Target, a HeH/LEM domain-containing protein from an unclassified Anaerococcus (possibly just one domain of it): MLVKTNRKFYDVLEDAYRNVGDEFEVTKERYIDLNNKVSGFVSAVEAKEVEANDPLDNLTVNELKDLLDADGIEYDSKAKKEDLKALLNK

Starting antibody Fv: VH: QVQLQQSGAELVKPGASVKLSCTPSGFDITGHYMQWVKQRPEQGLEWIGRISPKVGFTKYDPKFQGKATITADTSSNTAYLQLSSLTSEDTAVYYCASEPITGESGGSLGYWGQGTTVTVSS VL: DIEMTQSPSSLGVSVGEKVTMSCKSSQNVPKNKYGKSFLAWYQQKPGQSPKLLIYWASNRASGVPDRFTGTGSGTDFTLTISSVKAEDLAVYYCQQKYNYLFTFGAGTKLELK

Computed backbone of the complex, before any changes:
């Protein structure tokens, strides 16, 4: 999710300084953690234009084919990763 | 020996939410699809959905979209079913079940929990 | 919408009788690349969780007695109990998988006389 910082801080996890108003991506867990440390530390930016991470992105082409085979879904043996993900997501 | 241990019976009011748990012993949930099945009193089985805890990939029967949320916590080896906006139609036994992610069992559910009774009382 | 129709809805039998029950799908049950159908049978005894009996339409699950036999393909599948025992009192469900979607039949209740 995309967030905006309301405080200047050093982001140890990403080795970066964040200035007030800087936007950066965090997990939902990290968003909660940051705001637990200091109330109002970061604000959620509406993620309308931020693509959500597809959990299938972490898989190789062969792993995607294994999932499709397990479900009995046909695919072109030369299919690209995005095509295989589309079949699993439909 | 494999067991899927489910959380205890729930008595809840209409409009509330409930979160059920399922913890296998004898296998790691990352090697399985963890699945949920509803059975109303003296009725048949209705598939709710499944999660691959390894991938975080979830699928639902369209009838349960917006009603059910399936999650998993691999560190505790536990799958969860959350039911929202409860009504009398949600009064049922809820089973967790599993199949290997390899597809070797053909989508068959080889392991079942003991069931959790949810009673929605007005 | 996929429908699984089981018949009969209930059946009364005596110990030692042969029982046949039907499961019909509204569409062809999918097959894997080896021609095996995504079709399973379950037994649910009173007060118990369902138990897998048959997978891939005809494969017995571990520990399932030889008296249980699954057959069929396409839209028509059959579960047969060659010689019913008292312990077979249960509801029997068929189930298919179409891609990720699981569909159960309404069940056949087996009652002993």
């Amino acid at each position: 999710m995309l967030v905006k910082t309301n405080r200047k801080f050093y982001d140890v996890l990403e080795d970066a300084y964040r200035n007030v108003g800087d936007e950066f991506e965090v997990t939902k867990e990290r968003y909660i953690d940051l705001n637990n440390k200091v109330s109002g530390f970061v604000s959620a930016v509406e993620a309308k234009e931020v693509e959500a991470n597809d959990p299938l992105d972490n898989l190789t082409v062969n792993e995607l084919k294994d999932l499709l085979d397990a479900d009995g879904i046909e695919y072109d043996s030369k299919a690209k990763k995005e095509d295989l993900k589309a079949l699993l997501n439909k | 020996q494999v067991q899927l241990q489910q959380s205890g019976a729930e008595l809840v009011k209409p409009g509330a939410s409930v979160k059920l748990s399922c913890t296998p012993s004898g296998f790691d949930i990352t090697g399985h699809y963890m699945q949920w099945v509803k059975q109303r009193p003296e009725q048949g089985l209705e598939w709710i959905g499944r999660i691959s805890p390894k991938v975080g990939f979830t699928k639902y029967d369209p009838k349960f979209q917006g009603k059910a949320t399936i999650t998993a916590d691999t560190s505790s080896n536990t799958a969860y079913l959350q039911l929202s906006s409860l009504t009398s139609e949600d009064t049922a036994v809820y089973y967790c079940a599993s199949e290997p992610i390899t597809g070797e069992s053909g989508g068959s559910l080889g392991y079942w929990g003991q069931g959790t009774t949810v009673t929605v009382s007005s | 919408d996929i429908e699984m129709t089981q018949s009969p809805s209930s059946l009364g039998v005596s110990v030692g009788e042969k029982v046949t029950m039907s499961c019909k799908s509204s569409q062809n049950v999918p097959k894997n690349k080896y021609g095996k159908s995504f079709l399973a049978w379950y037994q649910q005894k009173p007060g118990q969780s369902p138990k897998l009996l048959i997978y891939w339409a005809s494969n017995r699950a571990s520990g399932v007695p030889d008296r249980f036999t699954g057959t069929g393909s396409g839209t028509d599948f059959t579960l047969t109990i060659s010689s019913v025992k008292a312990e077979d009192l249960a509801v029997y469900y068929c189930q298919q998988k179409y891609n990720y979607l699981f569909t159960f039949g309404a069940g056949t209740k087996l009652e002993l006389k």

The site lay in the target's C-terminal part, where helices and loops present hydrophobic residues (Pro55, Leu56, Leu59, Leu67, Ile73, Leu88) beside acidic ones such as Asp69 and Asp71. HC and LC mark the binder's heavy and light chains, each numbered sequentially, and residues without a prefix are the target's. All structures and outcomes here came from prediction, and none was measured.

In the starting model, HC Arg50 and LC Lys97 both formed salt bridges with Asp71, and LC Lys33 paired with Asp69. HC Val55 and HC Phe57 covered Pro55, Leu56, Leu59 and Leu88, while HC Lys59 hydrogen-bonded to the backbone of Leu88 and Asn89. LC Phe38 lay against Asp71 and Gly72, and LC Asn99 against Ile73. This design served as the initial lead.

HC Arg50→Tyr, in CDR-H2, was disfavored by the calculation. The arginine had paired with Asp71, and with tyrosine the complex could not be modelled reliably. A neutral phenol cannot form a salt bridge, which probably contributed.

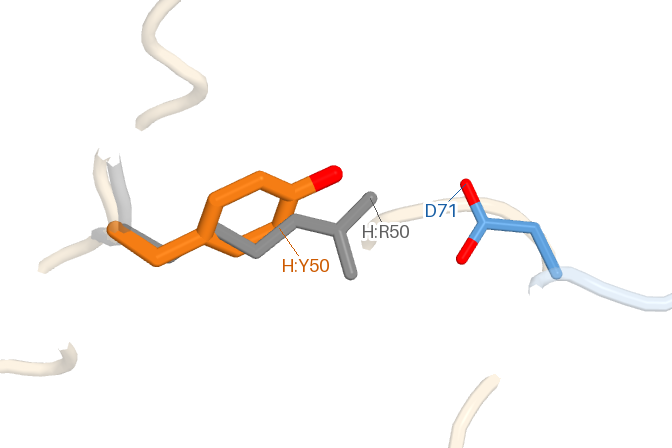
HC Arg50→Tyr near Asp71, with the variant overlaid on the earlier pose, the old side chain in gray, the new one in orange and target residues in blue. In every panel, a dashed line is a polar contact in that particular model; the text follows the consensus of the predictions, so the two can differ.

HC Tyr33→Ala, in CDR-H1, came out behind in the prediction. The tyrosine had only grazed Leu67, yet the alanine variant had no dependable binding pose. So light a contact hardly explains that, though the ring may also have supported neighboring loops.

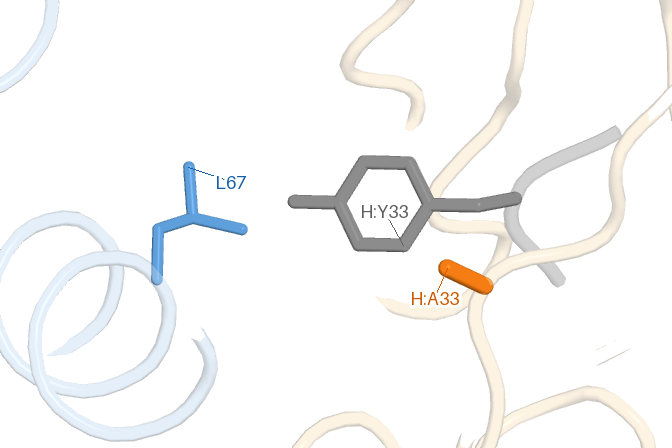
HC Tyr33→Ala beside Leu67.

With LC Tyr100→Glu, the modelled interface deteriorated. This CDR-L3 tyrosine had just brushed Lys90, and the glutamate variant could not be placed with confidence. Although a nearby lysine might seem to invite an acid, the swap removed a ring and plausibly brought negative charge too close to Asp71.

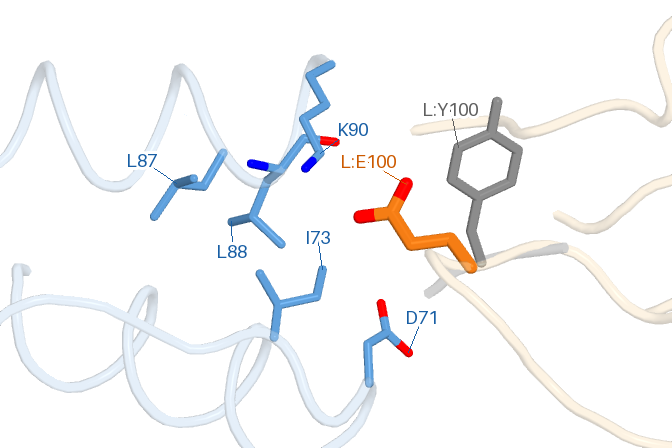
LC Tyr100→Glu overlaid on the earlier pose, with Asp71, Ile73, Leu87, Leu88 and Lys90.

HC Lys59→Gly left the prediction about level, and the lead stayed. The hydrogen bonds to the Leu88 and Asn89 backbone disappeared, as did the contacts of HC Phe57 with Leu88, LC Phe38 with Asp71 and LC Asn99 with Ile73. In exchange, HC Tyr33 met Ala70, and HC Lys54 reached Leu59 and formed a salt bridge with Glu63. These gains apparently offset the losses.

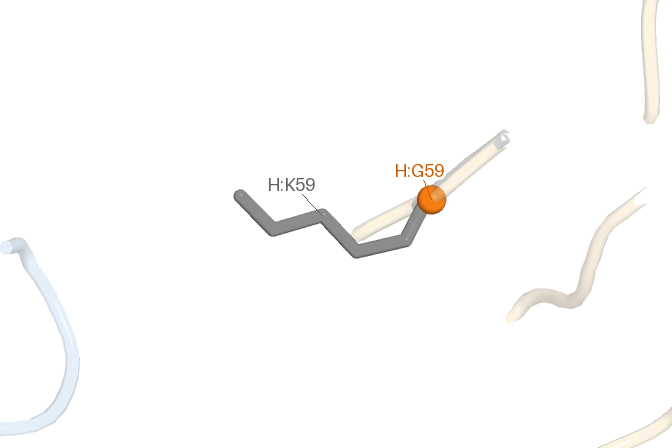
HC Lys59→Gly, with the old binder overlaid on the new pose and no target residue close enough to draw.

HC Phe57→Tyr made no real difference to the calculation and was not kept. The ring still rested on Leu56 and Leu88, now with a hydrogen bond to the Leu88 backbone. Such a bond may gain little when it merely replaces one to water.

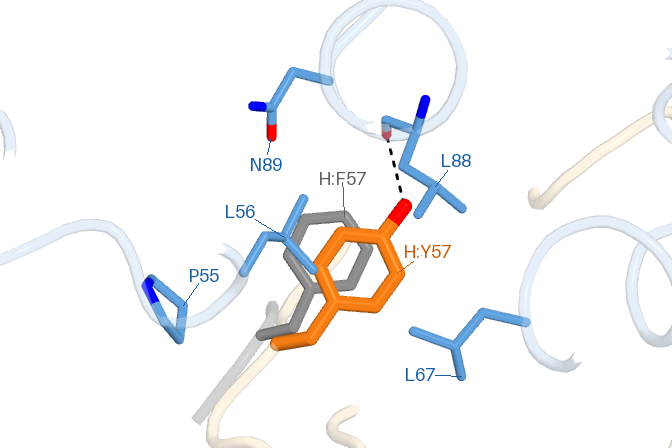
HC Phe57→Tyr among Pro55, Leu56, Leu67, Leu88 and Asn89.

LC Leu101→Pro fell behind in the prediction. The leucine had no consistent contact with the target, but the proline variant gave no trustworthy pose. Proline restricts the backbone and removes an amide hydrogen, so it may have distorted CDR-L3, the loop carrying LC Lys97.

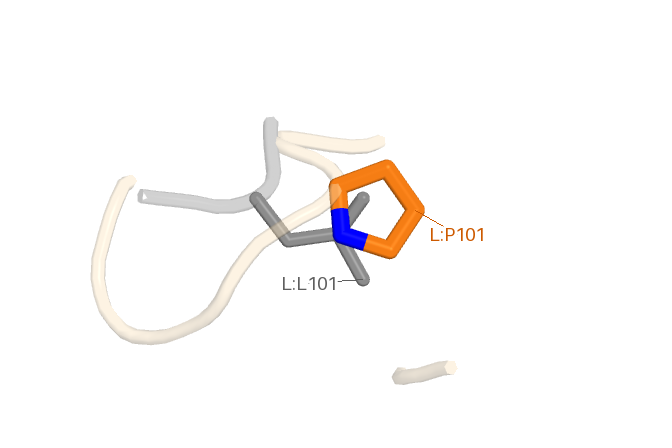
LC Leu101→Pro overlaid on the earlier pose, with no target residue within drawing range.

LC Pro30→Thr, in CDR-L1, was strongly favored by the calculation and became the current lead. Neither residue held a stable contact with the target. Elsewhere, HC Tyr33 and HC Ile101 settled against Leu67 and HC Lys54 paired with Glu63, while HC Lys59 lost its bond to Asn89 and LC Asn99 left Ile73. The effect looked indirect, perhaps because a less constrained loop let the whole Fv seat differently.

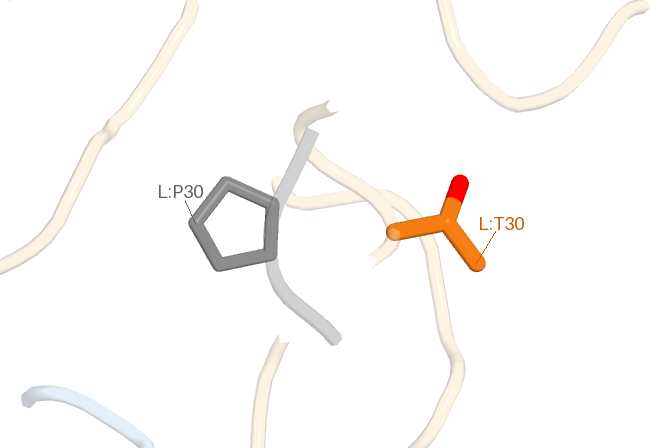
LC Pro30→Thr, with no target residue near enough to show.

The modelled interface deteriorated with HC Ser52→Asn, in CDR-H2. Like serine, asparagine only skimmed Leu67, but the newly gained Leu67 contacts of HC Tyr33 and HC Ile101 were lost, along with the HC Lys54 bridge to Glu63. A larger polar group was probably a poor neighbor for the leucine.

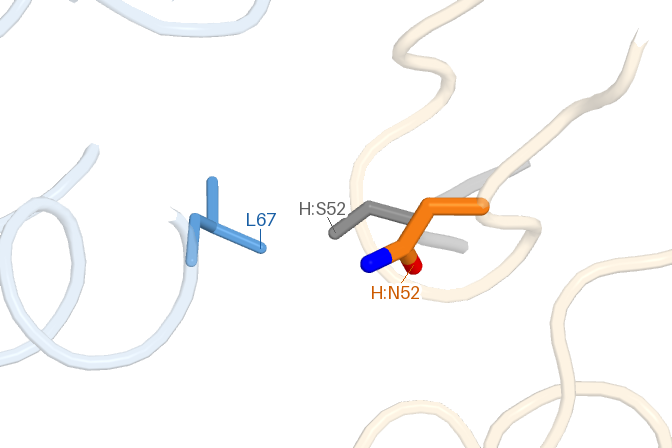
HC Ser52→Asn next to Leu67.

HC Arg50→Lys came out far behind in the prediction. The positive charge remained, yet the pose that had held the Asp71 salt bridge gave way to an uncertain one. Taken with the tyrosine result, this suggested a need for arginine's reach and its flat guanidinium group, which can donate hydrogen bonds in several directions.

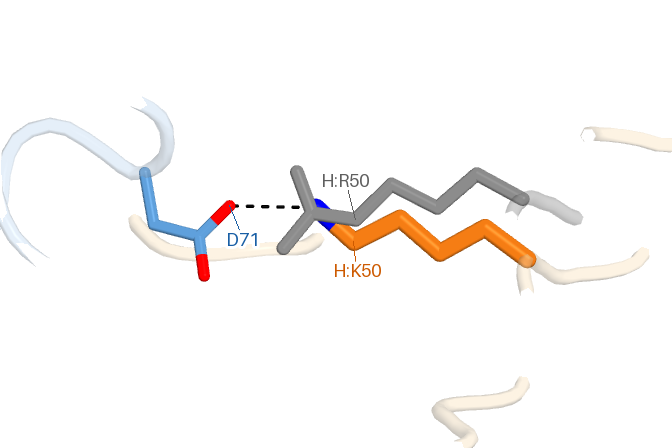
HC Arg50→Lys near Asp71.

The calculation strongly disfavored HC Ile101→Phe, in CDR-H3. Isoleucine had nestled against Asp66 and Leu67, whereas phenylalanine kept only Leu67, and HC Lys59 lost a hydrogen bond to the Lys90 backbone. The broad, rigid ring presumably fitted this helix surface less well than a compact branched chain.

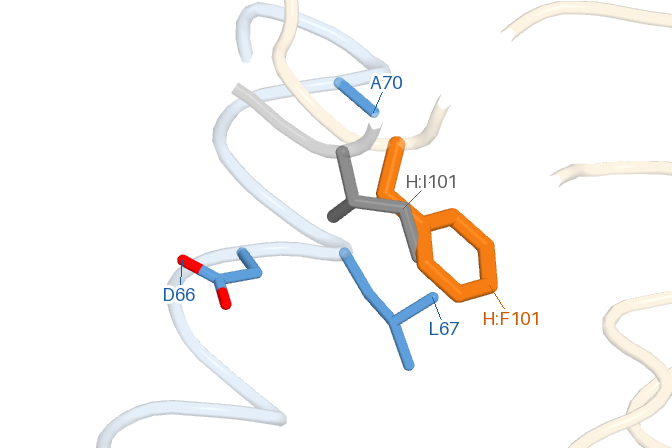
HC Ile101→Phe with Asp66, Leu67 and Ala70.

With LC Lys97→Arg, the modelled interface deteriorated sharply. Lysine had lain against Asp71, formed a salt bridge with it and hydrogen-bonded to the Ala70 backbone. The arginine variant could not be positioned reliably, possibly because its wider tip did not fit where the small ammonium group had served both partners.

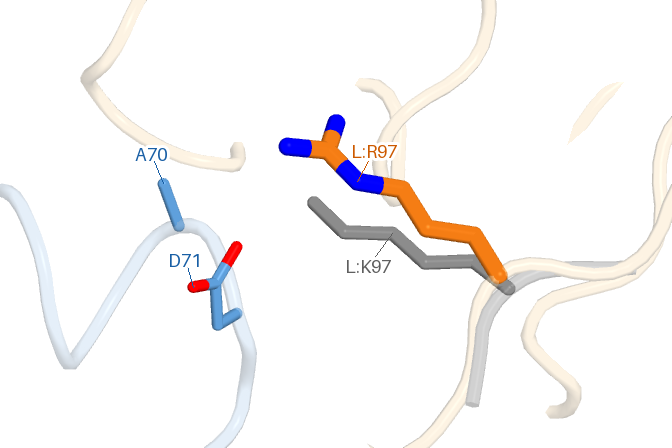
LC Lys97→Arg overlaid on the earlier pose, beside Ala70 and Asp71.

HC Ile101→Asp was also heavily disfavored by the calculation. The contacts with Asp66 and Leu67 vanished, the aspartate found no lasting partner, and the binder adopted a different pose. A carboxylate offers little to a leucine and would be expected to repel Asp66.

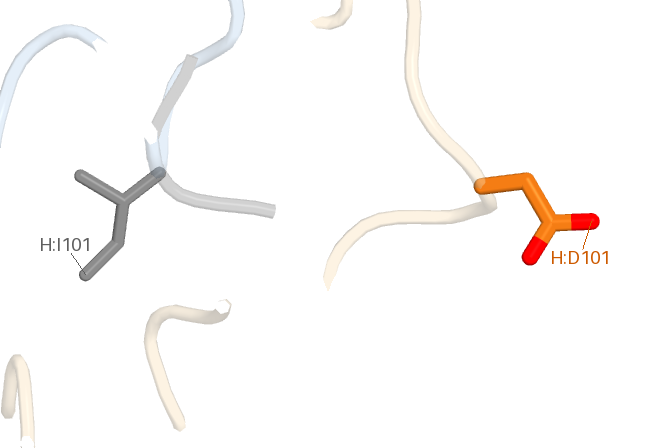
HC Ile101→Asp, with the old binder overlaid on the new pose and no target residue close enough to draw.

LC Tyr100→Leu came out behind in the prediction. Where tyrosine had only brushed Asp71 and Lys90, leucine pressed against Asp71, Ile73 and Leu88, and HC Tyr33 gained a hydrogen bond to Asp71. However, HC Tyr33 and HC Ile101 came off Leu67, and the HC Lys54 bridge to Glu63 broke. Closer local packing seemed to cost more useful contacts elsewhere.

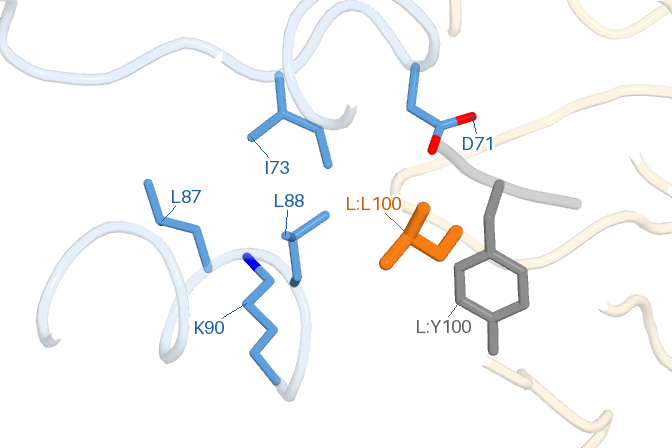
LC Tyr100→Leu among Asp71, Ile73, Leu87, Leu88 and Lys90.

The modelled interface improved with HC Ser105→Pro, which was carried forward alongside LC Thr30 in the current lead. Neither serine nor proline engaged the target consistently, but HC Thr102 now met Asp66. In CDR-L1, LC Thr30 reached Gly72 and LC Lys33 leaned on Asp69, while LC Asn32 and LC Lys33 gave up their Gly72 contacts, including a backbone hydrogen bond from the latter. Proline may have steadied CDR-H3 in a useful shape.

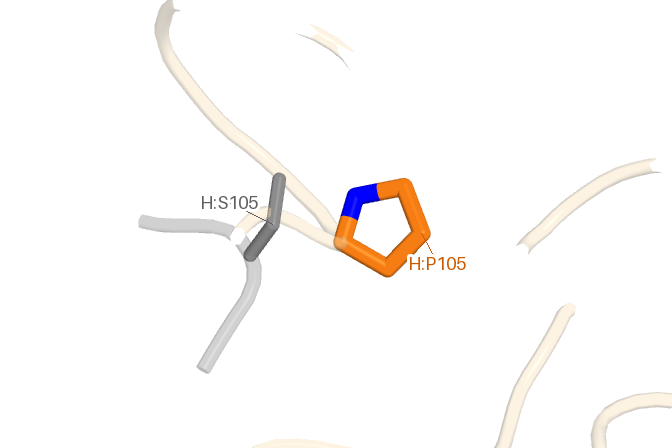
HC Ser105→Pro, with no target residue within drawing range.

LC Thr30→Ser came out roughly even in the prediction, so threonine stayed. Serine lost the contact with Gly72, while LC Phe38 shifted from Ala70 to Gly72. Threonine's methyl group thus looked dispensable, consistent with the earlier gain having come from removing proline.

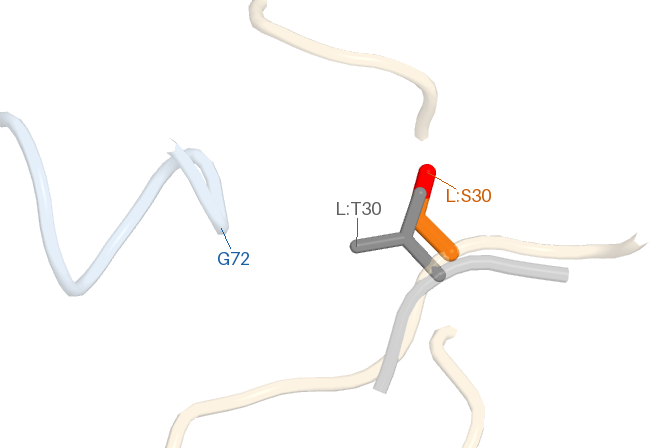
LC Thr30→Ser near Gly72.

HC Ser52→Val was favored by the calculation and joined the current lead. Valine turned serine's glancing contact with Leu67 into real packing, while HC Tyr33 added Ala70 and HC Phe57 added Pro55. A small nonpolar side chain apparently suited this spot, which would also explain the poor showing of asparagine.

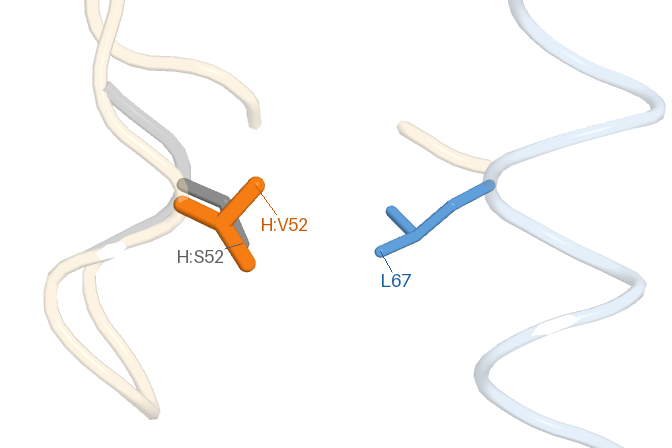
HC Ser52→Val against Leu67.

LC Lys97→Ala was disfavored by the calculation. Alanine retained none of lysine's interactions with Ala70 and Asp71, and LC Phe38 left Ala70 and LC Asn99 left Ile73. HC Tyr33 gained a hydrogen bond to the Leu67 backbone, and LC Asn32 and LC Lys33 returned to Gly72, but this did not compensate. With arginine also behind, both charge and shape seemed to matter here.

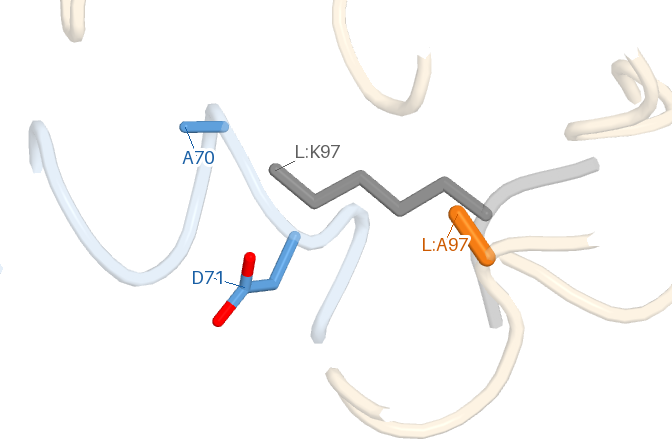
LC Lys97→Ala beside Ala70 and Asp71.

LC Tyr100→Trp left the modelled interface about as good as before and was not adopted. Tryptophan skimmed Asp71 and Lys90 just as tyrosine had. Since glutamate and leucine had both fallen behind, the position appeared to prefer an aromatic ring, although these faint contacts did not show why.

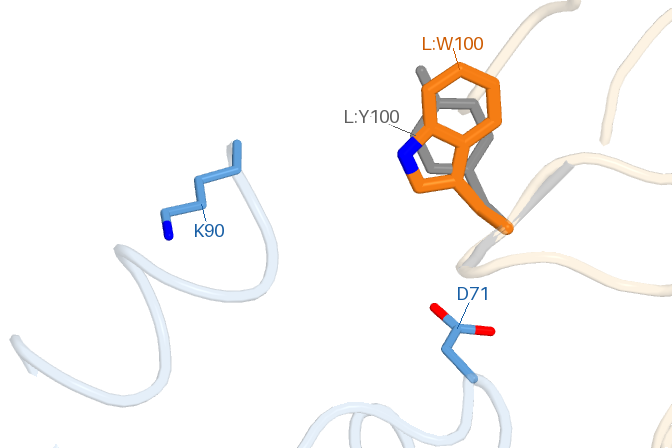
LC Tyr100→Trp near Asp71 and Lys90.

The best design overall combined LC Pro30→Thr, HC Ser105→Pro and HC Ser52→Val. It came out far ahead of the start in the prediction, with a confidently modelled interface.

Final Fv: VH: QVQLQQSGAELVKPGASVKLSCTPSGFDITGHYMQWVKQRPEQGLEWIGRIVPKVGFTKYDPKFQGKATITADTSSNTAYLQLSSLTSEDTAVYYCASEPITGEPGGSLGYWGQGTTVTVSS VL: DIEMTQSPSSLGVSVGEKVTMSCKSSQNVTKNKYGKSFLAWYQQKPGQSPKLLIYWASNRASGVPDRFTGTGSGTDFTLTISSVKAEDLAVYYCQQKYNYLFTFGAGTKLELK

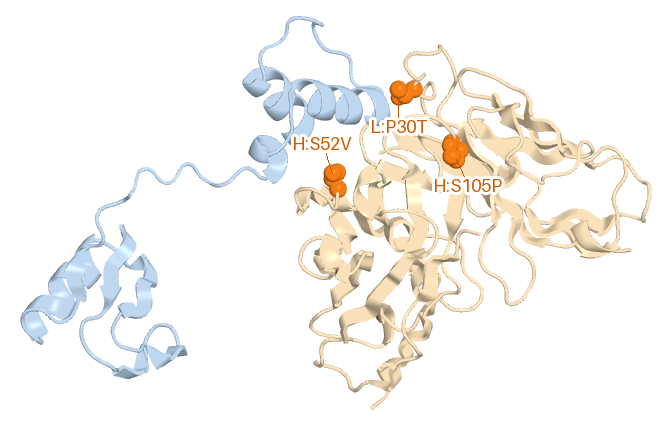
The whole final complex, with the target in pale blue, the binder in pale orange and the side chains that differ from the start as orange spheres.

For this target, the predictions favored holding Asp71 between HC Arg50 and LC Lys97, with the latter also bonding to the Ala70 backbone. They favored surrounding Leu67 with the ring of HC Tyr33 and the branched nonpolar chains of HC Val52 and HC Ile101. HC Val55 and an aromatic at HC 57, either Phe or Tyr, covered the neighboring hydrophobic patch. HC Lys54 and LC Lys33 paired with Glu63 and Asp69, though neither was varied, while HC Lys59 was replaceable in the starting design. Around these contacts, the models preferred Thr or Ser at LC 30, Pro at HC 105 and Tyr or Trp at LC 100.

The predictions argued against exchanging Arg and Lys at Asp71 or removing either charge, trimming HC Tyr33, putting a larger polar residue at HC 52, or placing an acid or a bulky ring at HC 101. They also disfavored proline at LC 30 and LC 101, and Glu or Leu at LC 100, where even added contacts did not make up for a loosened hold on Leu67 and Glu63.